Q: The target is the putative nitroreductase TM1586 domain-containing protein from unclassified Anaerotruncus.

Target sequence: MTDLEAIERRVSRRAYRPEPLEPEQVQALELLARQCSRDAELNIRLVQDDPAAFRSLRRSYGMFSGVRHYFAMAGSSADLCLNEKVGYYGEKLVLEATKLGLGTCWVGGTFDRKRCAVQPAAGEELVCLIVAGKPATGEAAGKERLVYRLAHRSAKPVEQMYEAASQPPEWFLEGMWAVQKAPSGFNRQPVRFTWANGEATAQVPDYATHQSIDLGIAKLHFELAAERGQWGVGNGAAFRR

Starting minibinder: MSMKEEIRELYERLMYDDEDDDDDEEDERYREAADDLYRQLMRILSQKGLTEKEKMREIQKAFEEFVEKFNKVIYN

Modelled complex:
Amino acid sequence: MTDLEAIERRVSRRAYRPEPLEPEQVQALELLARQCSRDAELNIRLVQDDPAAFRSLRRSYGMFSGVRHYFAMAGSSADLCLNEKVGYYGEKLVLEATKLGLGTCWVGGTFDRKRCAVQPAAGEELVCLIVAGKPATGEAAGKERLVYRLAHRSAKPVEQMYEAASQPPEWFLEGMWAVQKAPSGFNRQPVRFTWANGEATAQVPDYATHQSIDLGIAKLHFELAAERGQWGVGNGAAFRR
Amino acid sequence: MSMKEEIRELYERLMYDDEDDDDDEEDERYREAADDLYRQLMRILSQKGLTEKEKMREIQKAFEEFVEKFNKVIYN
């Protein structure tokens, strides 16, 4: 499965078979999590076979079943770009898990923080979780049907997601199609792209909120579809080919 | 399954008491808000002047407001 195929296939799953991950899946995901942690100066941990963070229906808003595995996404509370890095590098884990045949879901607070296997030290922040697992099928999958519909508002037309001073190059438009498929909080798609003066830039209205996670996710999706190039870190940063 | 039945199932999950050890004032606020959400969703379904798409959009908005009230985020 290619990155672009994973982008197309990825959808948040909330009902899981409470079964262990396969050894080859664990090996691939732990290797990538270590690479991401080094590259981003994050502390990413794959927690396995531990349902405690999702045991409470109250804390999970009744939206999850069968969750036993997740990435705990943590880093320095002094990092002004922490949430964006979590979005960017966390989406690498999401797409890798998708390629491995797993379901995933970004979890922005709907878990039992006191029961999480990862408790941040002083100066560290646990930003969010990313659940991963064998998705439920049949009747068990039906439990997530309404939440799926609630989380999937109509996507914005691609043309509403960017402003352009002149006709953008094809790689920019391919990047924007991938951005349209990116997850975002409440599927609000807050990231705005600009093509001007031969340069692509991307920003969110409120970088201090969860929108900075959305920015990081969108930046990764864009990069994978644009064939080559890399975003600068930060709100309003430029894309360099 | 009808949208009405799906909403009832969601409500049952939101209100399920699994005897979590940490029952506090926030949990009482949560249960009150979940009950209010259920009544709001049933009112939306009963509106005769809305299409099914319009009802779904209003339901999505109500659910998002409920989730945001407790500083949480839901992803697609």

A: Every structure and outcome here is computed, and none is measured.

Q: Would Y75A be worth keeping?

A: No, predicted binding declines sharply. The binder's Tyr75, in its C-terminal loop, packs against target Trp106 and Pro183 to Gly185, while its backbone hydrogen-bonds to Ser12 and Arg14. Alanine holds none of these, suggesting that a large side chain anchors the loop.

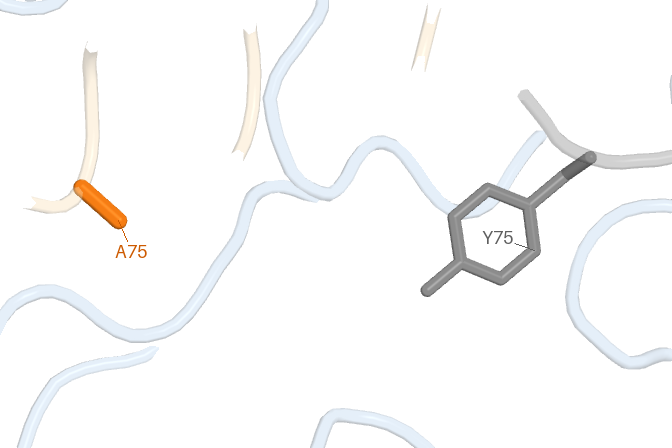
Y75A, with the old binder overlaid on the new pose and no target residue near enough to draw; close-ups show old side chains gray, new ones orange and target residues blue. Each close-up shows one of several predicted models, with close polar atoms joined by dashes; the text goes by what most predictions agree on, which may be fewer bonds.

Q: Is D23H+E64A likely to strengthen binding?

A: No, it is predicted to weaken it. In binder helix 3, Ala64 still touches target Phe186 but loses the glutamate's salt bridges to Arg153 and Arg188. The binder's loop residue 23 also loses its faint contact with target Arg58. The lost charge pairing is a plausible cause, though neither swap is isolated.

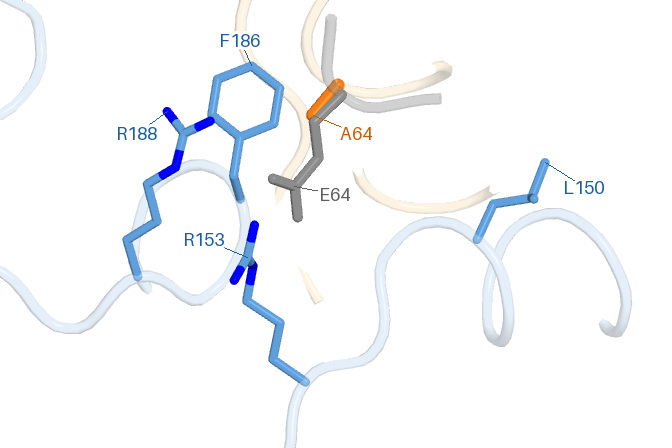
E64A beside target Leu150, Arg153, Phe186 and Arg188.

Q: Suppose Y30N goes in. What happens?

A: Modelled binding decreases greatly. Tyr30, in binder helix 2, lies against target Arg58 and Tyr61. Asparagine still touches Arg58 but trades the packing on Tyr61 for a hydrogen bond, apparently a poor substitute for a broad ring.

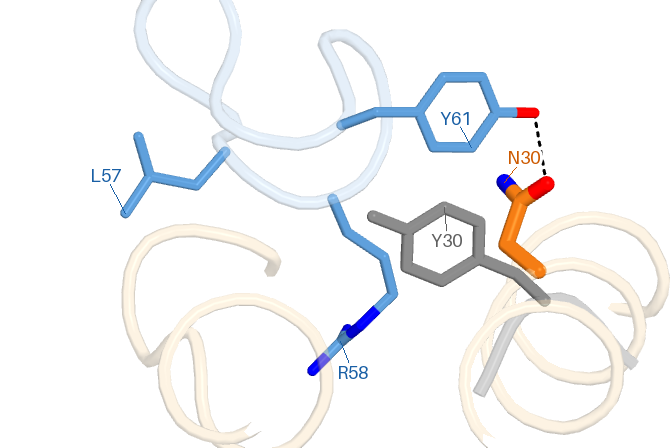
Y30N with target Leu57, Arg58 and Tyr61.

Q: Is Y30F a gain or a loss?

A: A predicted gain, and it becomes the reference, the best design so far. The binder's Phe30 packs on target Arg58 and Tyr61 just as tyrosine does. The ring seems to be what matters, although the contacts do not explain why dropping the hydroxyl helps.

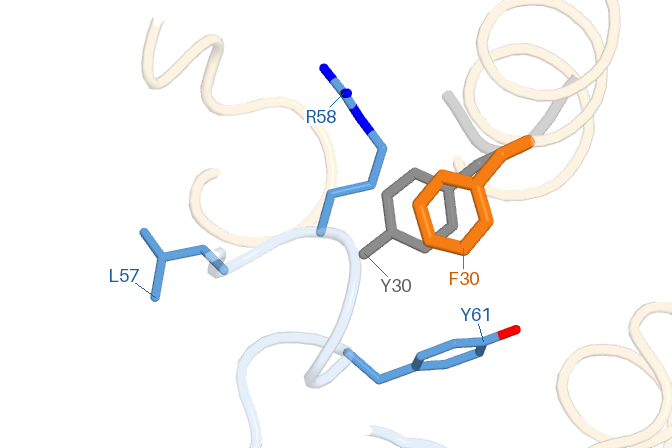
Y30F with target Leu57, Arg58 and Tyr61.

Q: Would Y75W be worth adopting?

A: Not here; computed binding declines. The binder's Trp75 keeps the tyrosine's contacts, including a hydrogen bond to target Asp214 seen in this reference, and adds Gly108, His210 and Ile213. These local contacts do not explain the decline. It may reflect losses elsewhere, as binder Met3 and Met56 leave target Arg149, and binder Phe63 leaves target Met63.

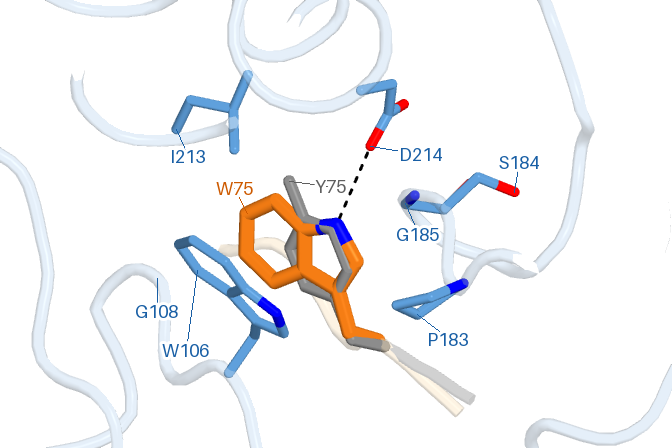
Y75W among target Trp106, Gly108, Pro183 to Gly185, Ile213 and Asp214.

Q: Is Y75F likely to help?

A: No, the prediction is weaker binding. The binder's Phe75 still packs on target Trp106, but without a hydroxyl it cannot hydrogen-bond to Asp214, and its backbone bond to Ser12 also goes. This site appears to prefer a ring that can donate a hydrogen bond.

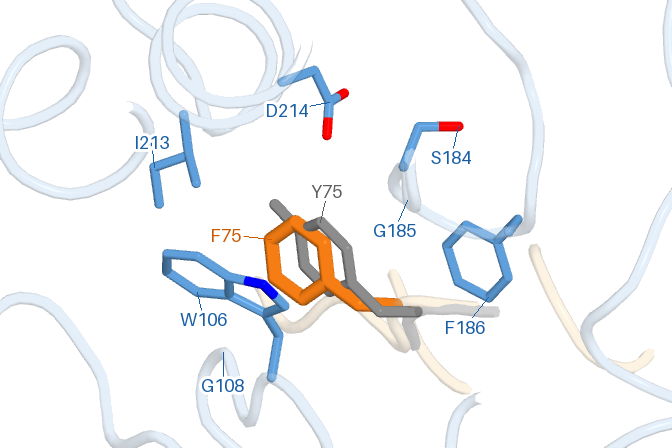
Y75F among target Trp106, Gly108, Ser184 to Phe186, Ile213 and Asp214.

Q: What happens with D18H+R31K?

A: Predicted binding decreases. The binder's loop residue Asp18 grazes target Arg55 to Leu57, whereas histidine makes no lasting contact. In helix 2, Lys31 leaves a positive charge near target Arg58, as arginine does. Binder Asp21 and Asp27 also lose their salt bridges to Arg58, which may contribute, but neither swap can be blamed alone.

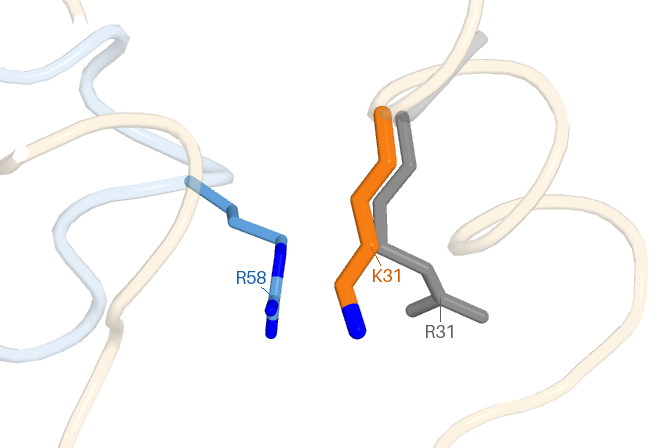
R31K next to target Arg58.

Q: Does Y75W+N76S come out as a gain or a loss?

A: A wash in the predictions, so the reference still carries only Y30F. The binder's Trp75 again reaches target His210 and Ile213 and bonds to Asp214. At the binder's tip, Ser76 gives up the asparagine's hydrogen bonds to target Arg10, Ser12 and Asn187, but forms one with His152 and packs on Ala151. Since Y75W alone fares worse, serine seems to offset its cost.

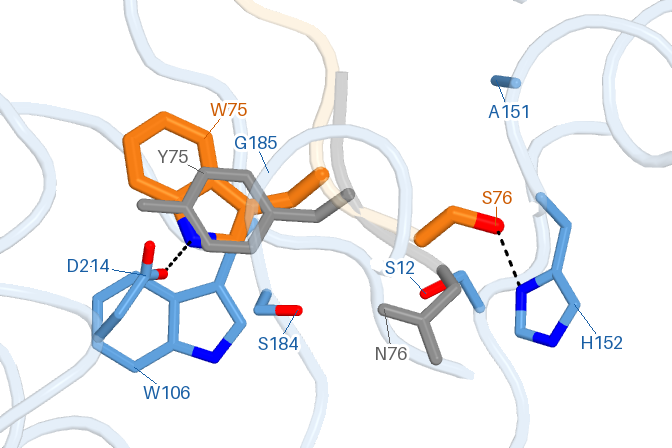
Y75W+N76S with target Ser12, Trp106, Ala151, His152, Ser184, Gly185 and Asp214.

Q: Would D18H+D21N be worth keeping?

A: No, modelled binding declines. The binder's Asp21 hydrogen-bonds to target Ser56 and forms a salt bridge with Arg58, although it also lies near the like-charged Asp112. Neither Asn21 nor His18 holds on to the target. Removing acids from this loop probably suits the arginine-rich patch poorly, but the swaps' separate effects are unknown.

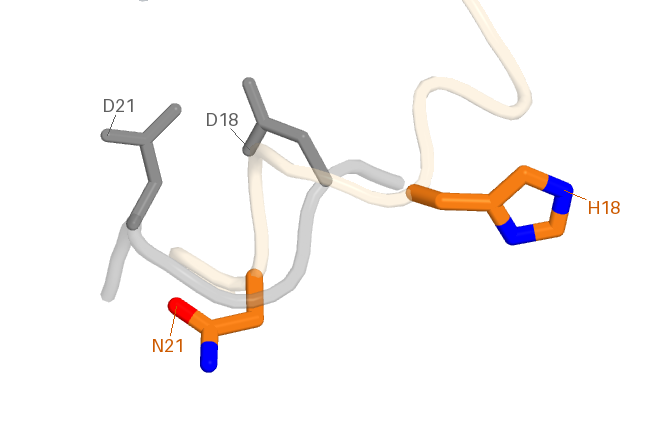
D18H+D21N, with the old binder overlaid on the new pose and no target residue close enough to draw.

Q: Is L10T likely to strengthen binding?

A: No, it is expected to weaken it. Leu10, in binder helix 1, packs against target Leu146, which the shorter, more polar threonine only brushes. Binder Arg13 also loses contact with target Leu57 and Gly62. Position 10 seems to need more hydrophobic reach.

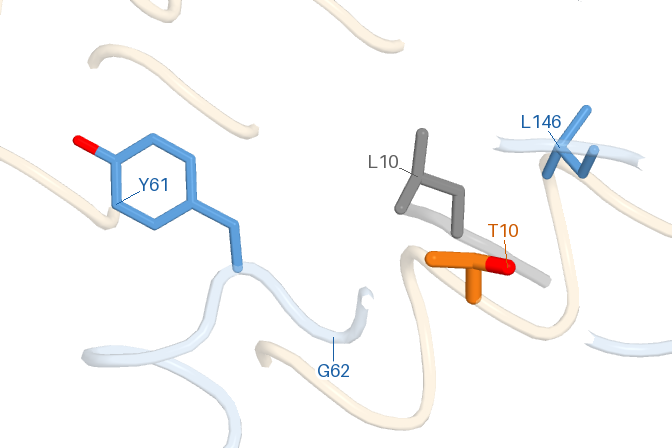
L10T near target Tyr61, Gly62 and Leu146.

Q: Suppose E68M+N76D is introduced. What follows?

A: Computed binding decreases. In binder helix 3, Met68 keeps the packing on target Phe186 but loses the salt bridge to Arg188. The binder's Asp76 gains a salt bridge with target Arg14 and a hydrogen bond to His152, while losing bonds to Arg10, Ser12 and Asn187. The gains apparently fall short of the losses, though either swap could be responsible.

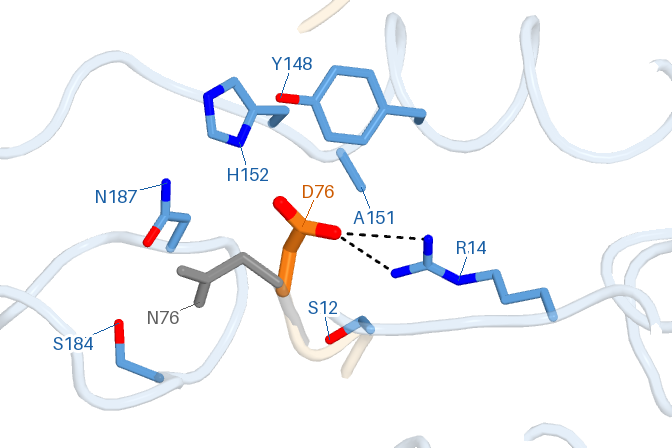
N76D with target Ser12, Arg14, Tyr148, Ala151, His152, Ser184 and Asn187.

Q: Is Y75N a gain or a loss?

A: A large predicted loss. The binder's Asn75 keeps no stable contact with the target, and the pose shifts. As with alanine, the ring's packing on target Trp106 and its neighbours disappears, so hydrogen-bonding ability without aromatic bulk seems insufficient.

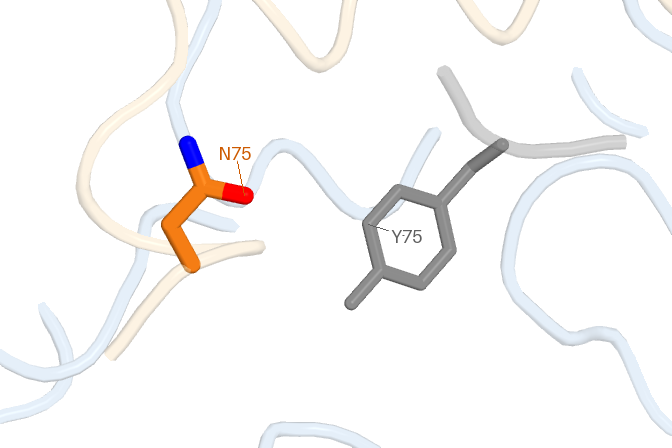
Y75N, with the old binder overlaid on the new pose and no target residue within drawing range.

Q: Would I74V+N76S be worth adopting?

A: Yes, predicted binding improves, and both swaps join Y30F in the reference. In the binder's terminal loop, Val74 keeps the isoleucine's packing on target Met63 and Phe186 and its backbone bond to Phe186, and also touches Ala151. Ser76 again trades bonds to target Arg10, Ser12 and Asn187 for one to His152. Smaller residues may seat the loop better, though the credit cannot be divided.

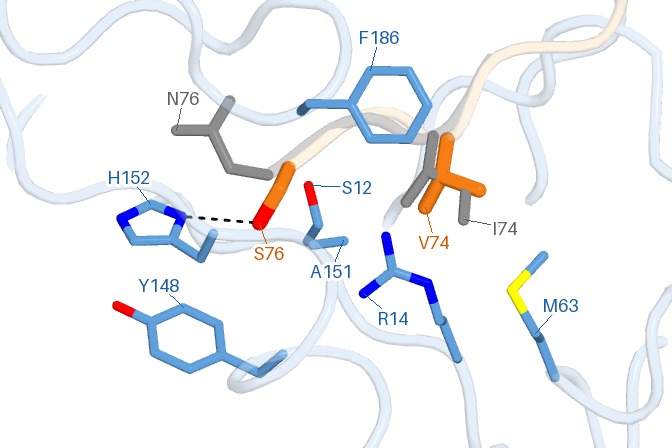
I74V+N76S with target Ser12, Arg14, Met63, Tyr148, Ala151, His152 and Phe186.

Q: Is L10Y likely to help?

A: Yes, the prediction is stronger binding, and the reference takes it on. The binder's Tyr10 keeps the leucine's contact with target Leu146, adds Gly62 and Leu150, and hydrogen-bonds to the backbone of Tyr61. A long ring with a polar tip seems to bridge two parts of the target that leucine and threonine cannot span.

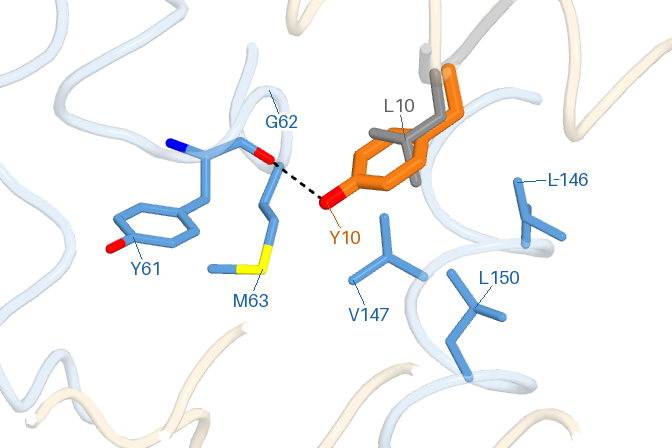
L10Y among target Tyr61 to Met63, Leu146, Val147 and Leu150.

Q: What happens with I59L+Y75W?

A: Modelled binding increases, and the pair enters the reference. In binder helix 3, Leu59 only grazes target Leu150, as isoleucine does. The binder's Trp75 keeps the hydrogen bonds to target Arg14 and Asp214 and adds packing on Gly108, His210 and Ile213. Tryptophan is a loss alone, neutral with Ser76 and part of a gain here, so its value probably depends on its surroundings. Leu59 may also contribute.

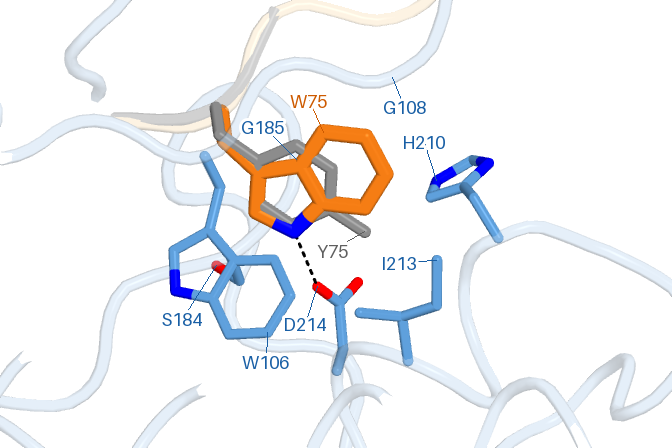
Y75W among target Trp106, Gly108, Ser184, Gly185, His210, Ile213 and Asp214.

Q: Which design is best overall?

A: The one carrying L10Y+Y30F+I59L+I74V+Y75W+N76S, which is predicted to bind far better than the start, with a confidently modelled interface.

Final sequence: MSMKEEIREYYERLMYDDEDDDDDEEDERFREAADDLYRQLMRILSQKGLTEKEKMRELQKAFEEFVEKFNKVVWS

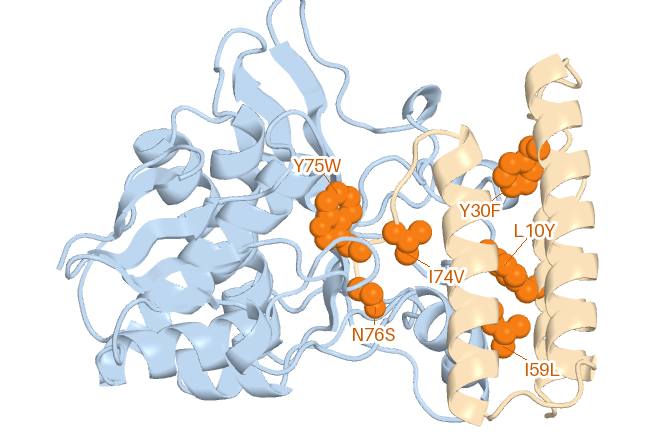
The final complex, with the target pale blue, the binder pale orange and the side chains that differ from the start as orange spheres.

Q: What does this target want from a binder?

A: The predictions favor an aromatic anchor at binder position 75 that packs on target Trp106 and hydrogen-bonds to Asp214: tyrosine, or tryptophan in the final design's setting. Beside it, they favor binder Val74 and Ser76 as a pair, against target Phe186 and His152. Binder position 30 does best with phenylalanine on target Arg58 and Tyr61, and position 10 with tyrosine spanning target Leu146 and Tyr61.

They also favor keeping the binder's acids near target arginines, notably Glu64 and Glu68 facing Arg188 and the aspartates around Arg58, although that evidence comes from combined swaps. The clearest things to avoid are alanine or asparagine at binder position 75 and asparagine at 30, followed by phenylalanine at 75 and threonine at 10.